Side-chain substitutions in a minibinder against a response regulator receiver

The starting design was a helical minibinder of 72 residues, modeled with its first and third helices lying against a response regulator receiver from Alphaproteobacteria.

Starting design: MAKEKKKELTQEEIRELWEALKELLKAYLAAEKKGDEEKAKEIEREVKERFASSDGSWALRFFERIKRQARQ

Target: MAQVAVVSAVLIVEDEVFTREMAKMLVEEWGYHAHSASDADEAFAVLRSQTPINVLFTDIYLKKQVLGGLDVAREAVRRWPDIRVLYTTGNAASETLREQFVPGAGFIPKPYSPDQLKAALDGLTVQ

Predicted structure:
């Protein structure tokens, strides 16, 4: 029996429009299904829907909710226990901040290159 | 011998590239909103010239995506 390849769905949470659209373009080009949210409330709506999400790629800081990406990630793990989480931020991720990450999460700095994002996603989705 | 010309960009180089692209995108969208077609074409030309390398084509593809969305 041939194994059927399952296309991973990525939820991108990013409040800056160009950054959000770039991430969406890149992950789509790499064969992922992309969903996007501009704030935590939109992200919660997607996570609470019937749409399966395999990877959460979220900015830690969101304009409407300081550290909102941490809240989104905790809800994501609660709803989808196997979800993989990738955080990004333009600030240094202090040890105190990293202690708040969901277990096993990845991290990349902003701004990131396409190569950095691709490597991080591929490392999370099991090659 | 060197087989590959691609180098990993430093974090500073990534920042500079992204900032330049964002400034051009902002200027493009402002020109489109004003109906200034001559300025918009000038910015498109600059983007194509600046990001024409085959390894850098993601920036050009991103510009085209934003342009398409702005015209919807």
């Amino acid at each position: 029996m041939a194994q059927v390849a399952v296309v991973s769905a990525v939820l991108i949470v990013e409040d800056e429009v160009f950054t959000r659209e770039m991430a969406k373009m890149l992950v789509e080009e790499w064969g992922y299904h992309a969903h996007s949210a501009s704030d935590a409330d939109e992200a919660f709506a997607v996570l609470r829907s019937q749409t399966p999400i395999n990877v959460l790629f979220t900015d830690i800081y969101l304009k409407k909710q300081v550290l909102g990406g941490l809240d989104v990630a905790r809800e994501a793990v609660r709803r989808w226990p196997d979800i993989r989480v990738l955080y990004t931020t333009g600030n240094a991720a202090s040890e105190t901040l990293r202690e708040q990450f969901v277990p096993g999460a990845g991290f990349i700095p902003k701004p990131y290159s396409p190569d950095q994002l691709k490597a991080a996603l591929d490392g999370l989705t099991v090659q | 011998m060197a087989k590959e010309k691609k180098k990993e960009l430093t974090q500073e180089e990534i920042r500079e590239l992204w900032e330049a692209l964002k400034e051009l995108l902002k200027a493009y969208l402002a020109a489109e909103k004003k109906g200034d077609e001559e300025k918009a074409k000038e910015i498109e030309r600059e983007v194509k010239e600046r990001f024409a390398s085959s390894d850098g084509s993601w920036a050009l593809r991103f510009f085209e995506r934003i342009k398409r969305q702005a015209r919807q």

All structures and binding effects described here were computed, and none was tested experimentally.

On binder helix 1, W18 lay against target F18, T19, M22 and P111, while K22, L25, K26 and L29 gathered around target F18. Binder Q11, I14 and R15 met the target loop at P111. On helix 3, W58 covered target M22 and P114, F62 sat against target F18, E21, M22 and M25, and I66 touched target F18 and E21. Beside this largely hydrophobic patch, binder R61 formed a salt bridge with target E29, R65 paired with target E21 and E28, and Q69 hydrogen-bonded to target E21. This design was the first baseline, the best design so far against which a variant was judged.

The first variant, I14->V + F62->K, was predicted to reduce affinity sharply. It could not be placed reliably on the target. Lysine would bring a charge to where the phenyl ring had met target F18, M22 and M25, a plausible cause, although shortening I14 beside target P111 and S113 may have contributed.

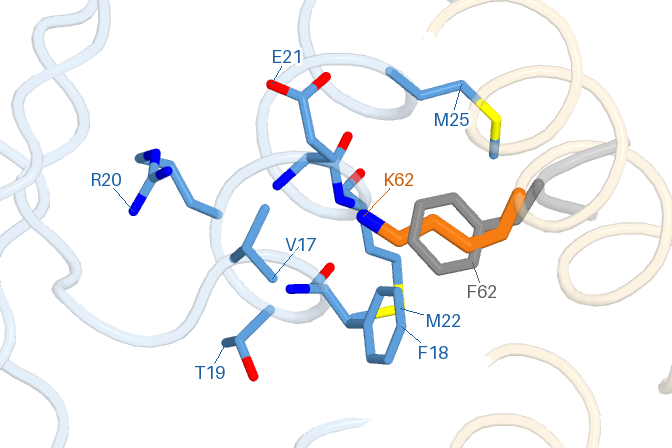
F62->K laid onto the earlier pose near target F18, E21, M22 and M25, with the old side chain gray, the new one orange and target residues blue. Dashes in these pictures mark polar contacts in a single prediction; only those that persist from model to model count as bonds in the text.

For W18->F + R61->S, predicted binding deteriorated greatly. The smaller ring kept target T19 and M22 but no longer reached target F18 or P111. Serine gave up the salt bridge to target E29 and only grazed M25. Both helices lost contacts, so neither substitution could be blamed alone.

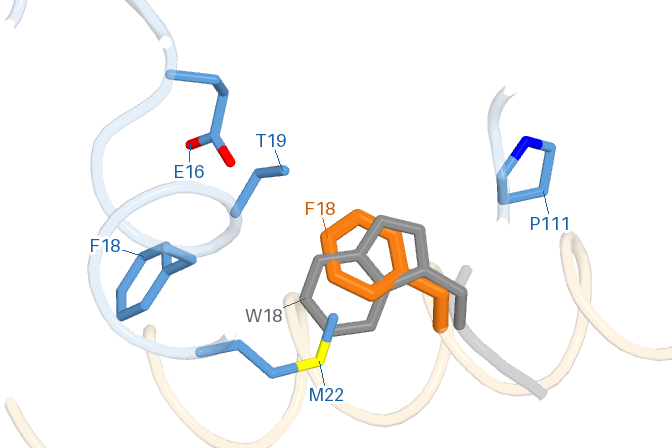
W18->F among target F18, T19, M22 and P111.

With L25->V + F62->V, the affinity estimate went up. V25 still touched target F18, and V62 retained target F18, E21, M22 and M25. Binder K26 and L29 lost contact with target F18, but binder L21 gained it, and W18 now reached target K110 and Y112. Smaller hydrophobic side chains may have let the helices settle more comfortably. Both substitutions were carried forward as the new baseline.

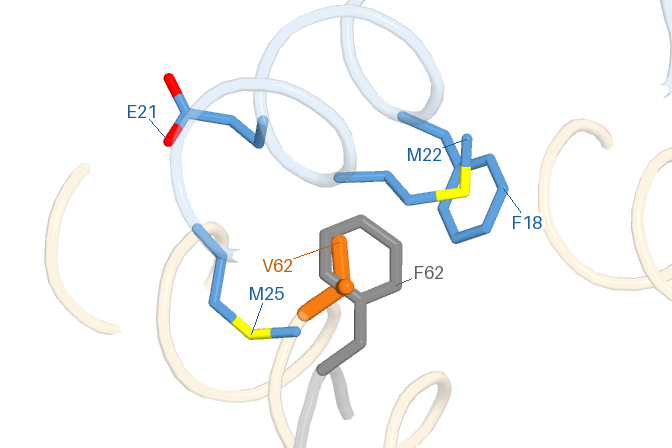
F62->V against target F18, E21, M22 and M25.

K22->F + I66->R was expected to make a far poorer binder than this baseline. K22 had rested against target E16 and F18, and I66 against target F18 and E21, but the variant had no dependable binding arrangement. Removing a lysine near an acid could have been costly, as could putting a long, charged arginine beside the target's aromatic ring.

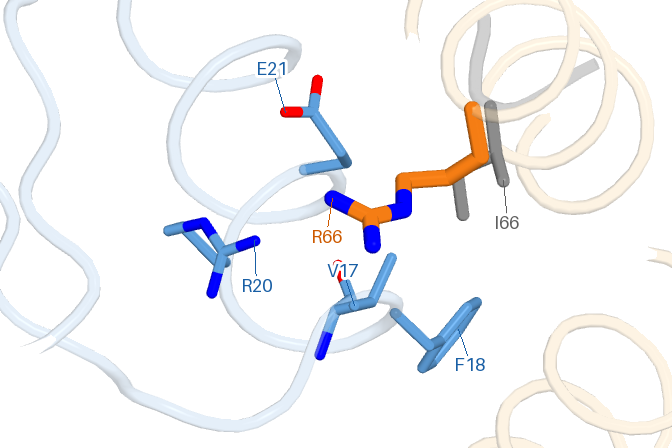
I66->R laid onto the earlier pose near target V17, F18, R20 and E21.

I14->G + Q69->M was classed as affinity-reducing in the prediction. I14 had spanned target P111, Y112 and S113, whereas glycine hardly reached P111. Methionine exchanged the hydrogen bond to target E21 for glancing contact with target V17 and E21. The baseline's hydrogen bonds from binder Q11 and W18 to the backbone of target P111 and Y112 also disappeared, suggesting a looser hold on that loop.

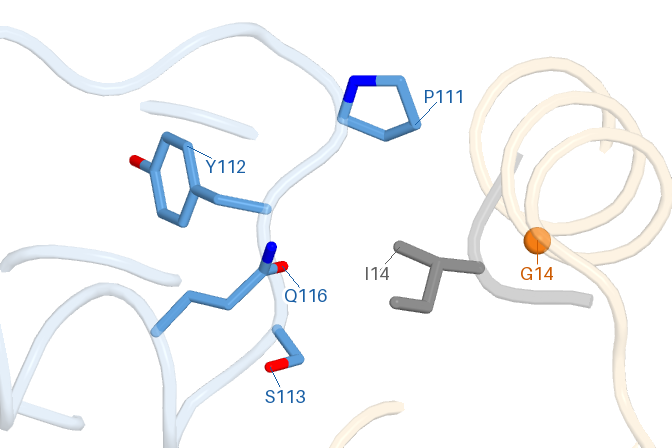
I14->G beside target P111, Y112, S113 and Q116.

For R65->Q + Q69->I, modeled binding weakened severely. R65 had paired with target E21 and E28 while lying along M25, and glutamine merely brushed E21. Isoleucine remained against target E21 but could not hydrogen-bond through its side chain. The target's acidic edge was probably left short of polar partners.

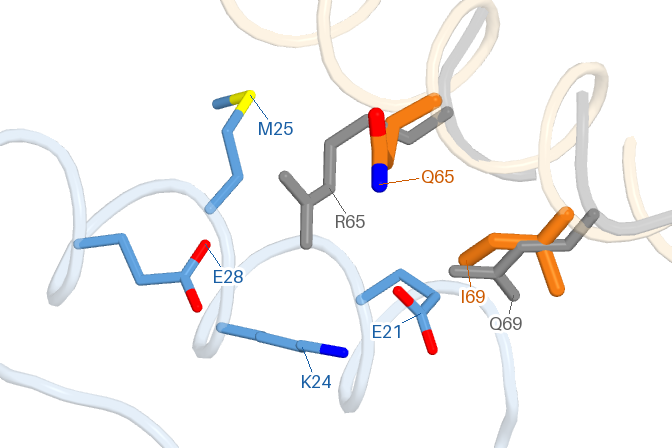
R65->Q + Q69->I facing target E21, K24, M25 and E28.

With I66->K alone, estimated affinity fell steeply. The isoleucine had contacted target F18 and E21, and without it the model found no convincing placement. Lysine might seem a natural partner for that glutamate, but the position apparently preferred a compact nonpolar group. Arginine here could therefore have been enough to spoil the earlier K22->F + I66->R variant.

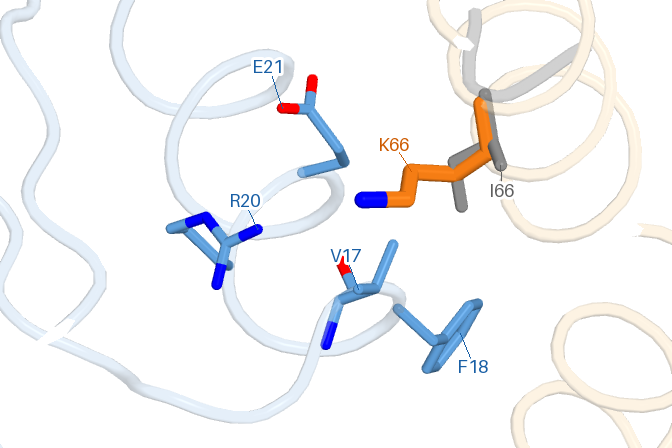
I66->K laid onto the earlier pose near target V17, F18, R20 and E21.

R65->L gave a poorer predicted binder than the baseline. The salt bridges to target E21 and E28 vanished, and leucine lay against target E29 as the binder shifted. I66 picked up target M22 and M25, while W18 gained target P114 but left T19, K110 and P111. The arginine thus seemed to help hold the whole interface in register.

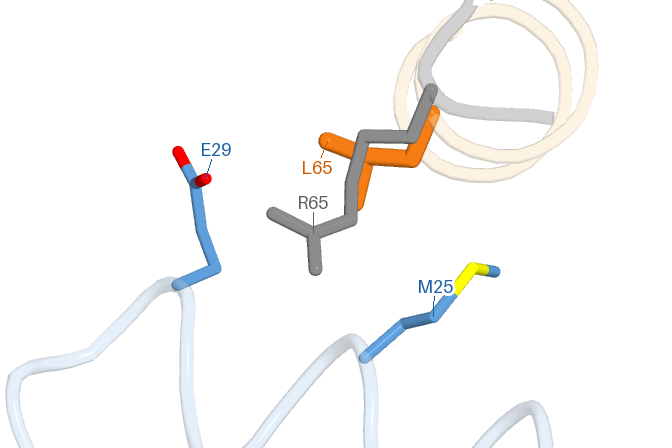
R65->L near target M25 and E29, with the old binder laid onto the new pose.

R15->F + W18->Q was computed to be roughly affinity-neutral. Phenylalanine touched target P111 as arginine had. Glutamine lost the tryptophan's contacts with target T19, K110 and P111, yet kept M22 and the hydrogen bond to the Y112 backbone. That bond may have mattered more than the large ring, or F15 may have compensated. The baseline was retained.

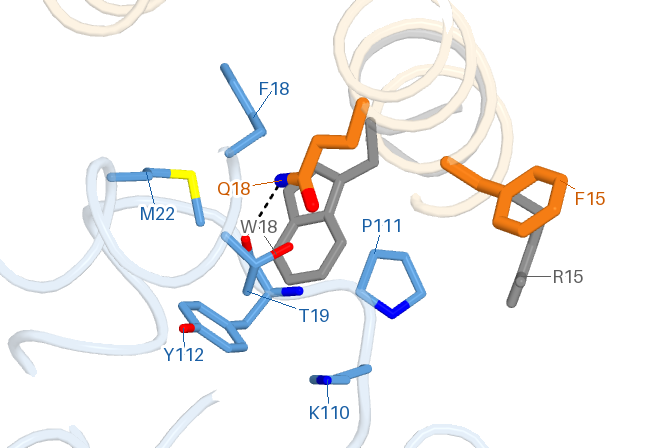
R15->F + W18->Q near target T19, M22, K110, P111 and Y112.

For I14->W, binding was predicted to deteriorate. Tryptophan kept target P111, Y112 and S113, added P114, and made its own hydrogen bond to the Y112 backbone. However, binder Q11 and W18 lost their hydrogen bonds to that loop. The bulky ring apparently gained its contacts at its neighbors' expense.

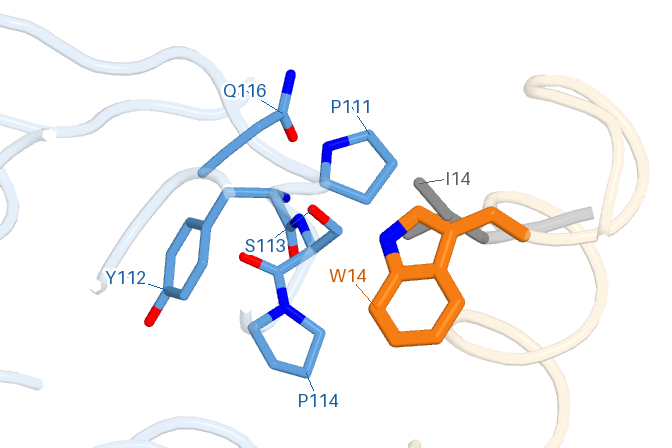
I14->W against target P111, Y112, S113 and P114.

I66->K + Q69->S sent the affinity estimate far down. No trustworthy complex emerged, just as with I66->K alone. Shortening Q69, the hydrogen-bond partner of target E21, evidently did not make lysine acceptable in the isoleucine's place beside target F18.

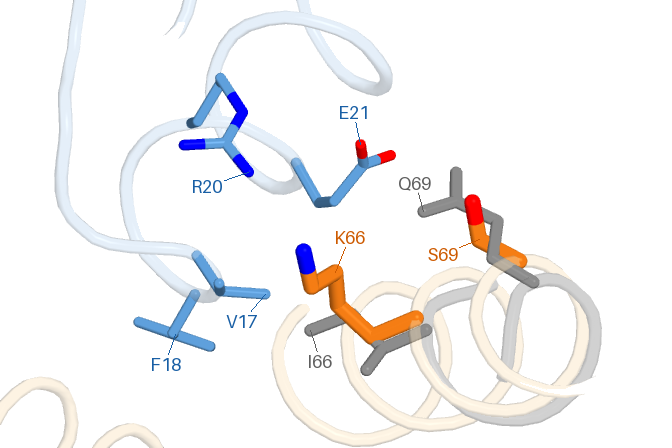
I66->K + Q69->S laid onto the earlier pose near target V17, F18, R20 and E21.

R15->L + V62->R was expected to bind much more poorly than the baseline. Its position on the target was uncertain. R15 had touched target P111, and V62 had sat centrally among target F18, E21, M22 and M25. As with lysine earlier, burying a charge at binder position 62 was the likelier problem, although neither charged residue was tried alone.

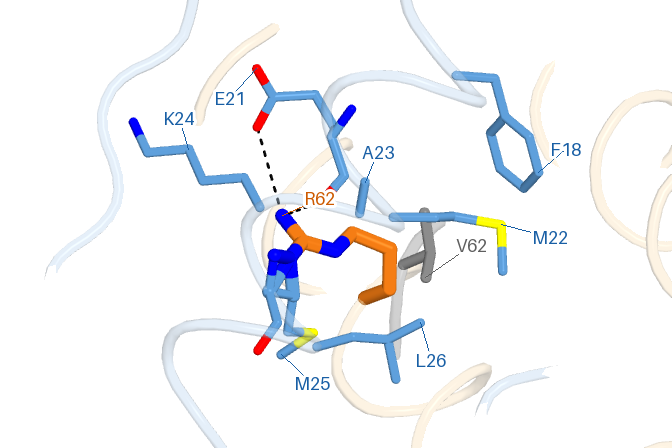
V62->R among target F18, E21, M22 and M25.

R65->Q by itself came out as affinity-reducing in the model. Glutamine hydrogen-bonded to target E21 but gave up the salt bridges to E21 and E28 and the contact with M25. A neutral hydrogen bond seemed an incomplete replacement. The loss was milder than with R65->Q + Q69->I, suggesting that binder Q69 also contributed.

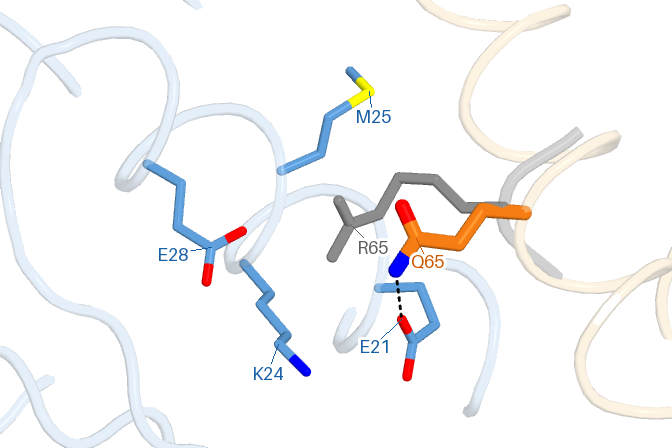
R65->Q facing target E21, K24, M25 and E28.

For I66->L + Q69->L, predicted binding declined sharply. L66 still met target F18 and E21, while L69 touched E21 without the former hydrogen bond. On the other helix, binder K22, V25 and L29 lost target E16, F18 and V17, respectively. Either the altered branching or the missing polar bond could have disturbed how helix 1 sat.

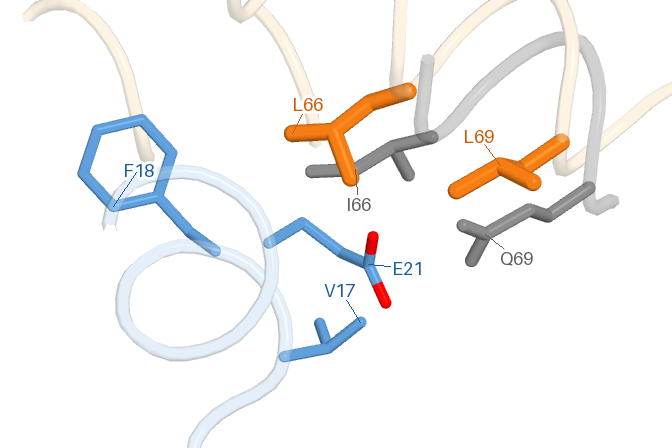
I66->L + Q69->L beside target V17, F18 and E21.

With E8->P, estimated affinity stayed about level. This binder loop glutamate had been near the like charge of target D115, and proline made no persistent target contact. Relieving that peripheral repulsion apparently bought little, and the substitution was not kept.

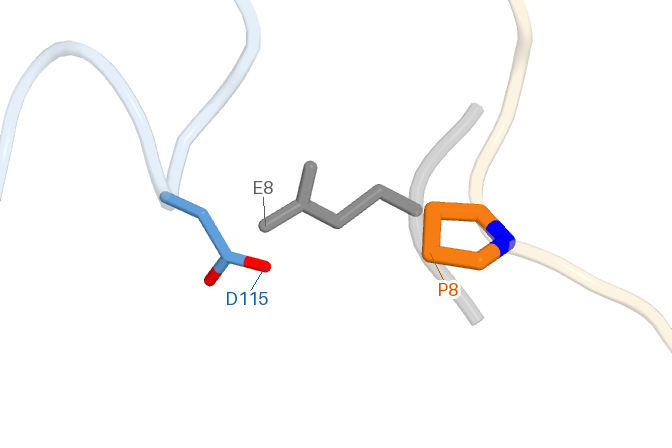
E8->P near target D115.

L21->Q + R65->K was modeled as a poorer binder than the baseline. Glutamine still touched target F18, as leucine had, and lysine preserved the salt bridges to target E21 and E28 but lost M25. The cost could have come from placing a polar amide against the aromatic ring, from losing arginine's broader packing surface, or from both.

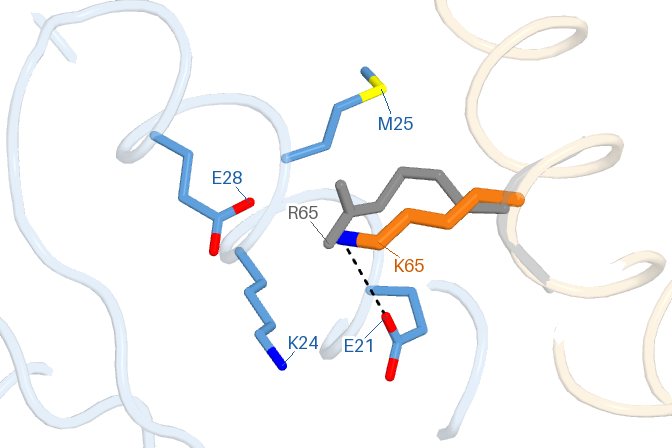
R65->K facing target E21, K24, M25 and E28.

L21->G was predicted to enhance affinity. Glycine only skimmed target F18, which leucine had lain against, and binder I66 also left that ring, while R65 added packing against target E21. These contacts did not readily explain the gain, though removing bulk may have allowed a small, favorable adjustment. The substitution was carried forward.

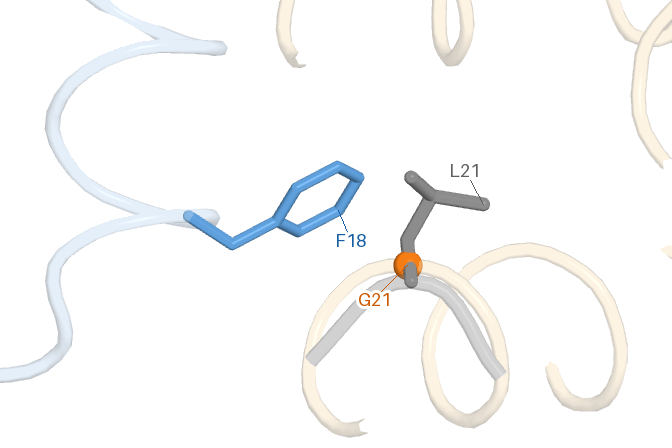
L21->G beside target F18.

The best design overall combined L21->G + L25->V + F62->V. It had a confidently modeled interface and was predicted to bind far better than the starting design.

Final design: MAKEKKKELTQEEIRELWEAGKELVKAYLAAEKKGDEEKAKEIEREVKERFASSDGSWALRVFERIKRQARQ

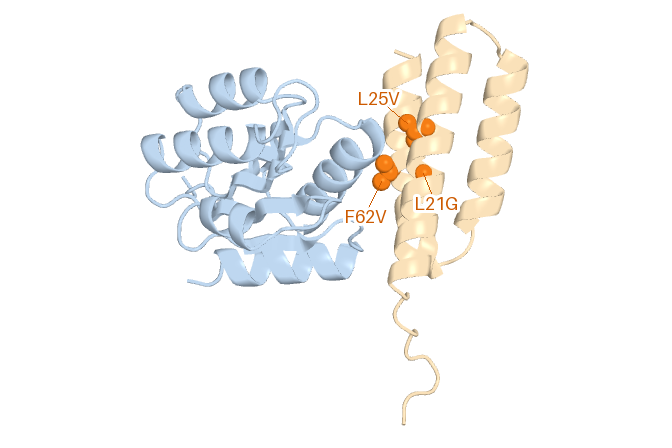
The final complex, with the target pale blue, the binder pale orange and the substitutions L21->G + L25->V + F62->V marked by orange spheres.

For this target, the predictions favored modest bulk against the hydrophobic patch of F18, M22 and M25. That meant valines at binder positions 25 and 62, which were introduced together, and glycine at 21, with W58 covering the patch alongside them. Isoleucine was preferred at binder position 66, where it finally lay against target V17 and E21. Along the target loop from P111 to S113, the models favored a medium-sized hydrophobic residue at binder position 14 and a side chain at 18 able to hydrogen-bond to the target Y112 backbone, either tryptophan or, in company with F15, glutamine.

At the target's acidic edge, the predictions favored binder R65, which both paired with target E21 and E28 and lay along M25. They also supported keeping Q69 for target E21 and R61 for target E29, although those positions changed only in combinations. The things to avoid were positive charge at binder position 66 and probably 62, a large ring or probably glycine at 14, and replacing the polar partners of the target's glutamates with hydrophobic side chains.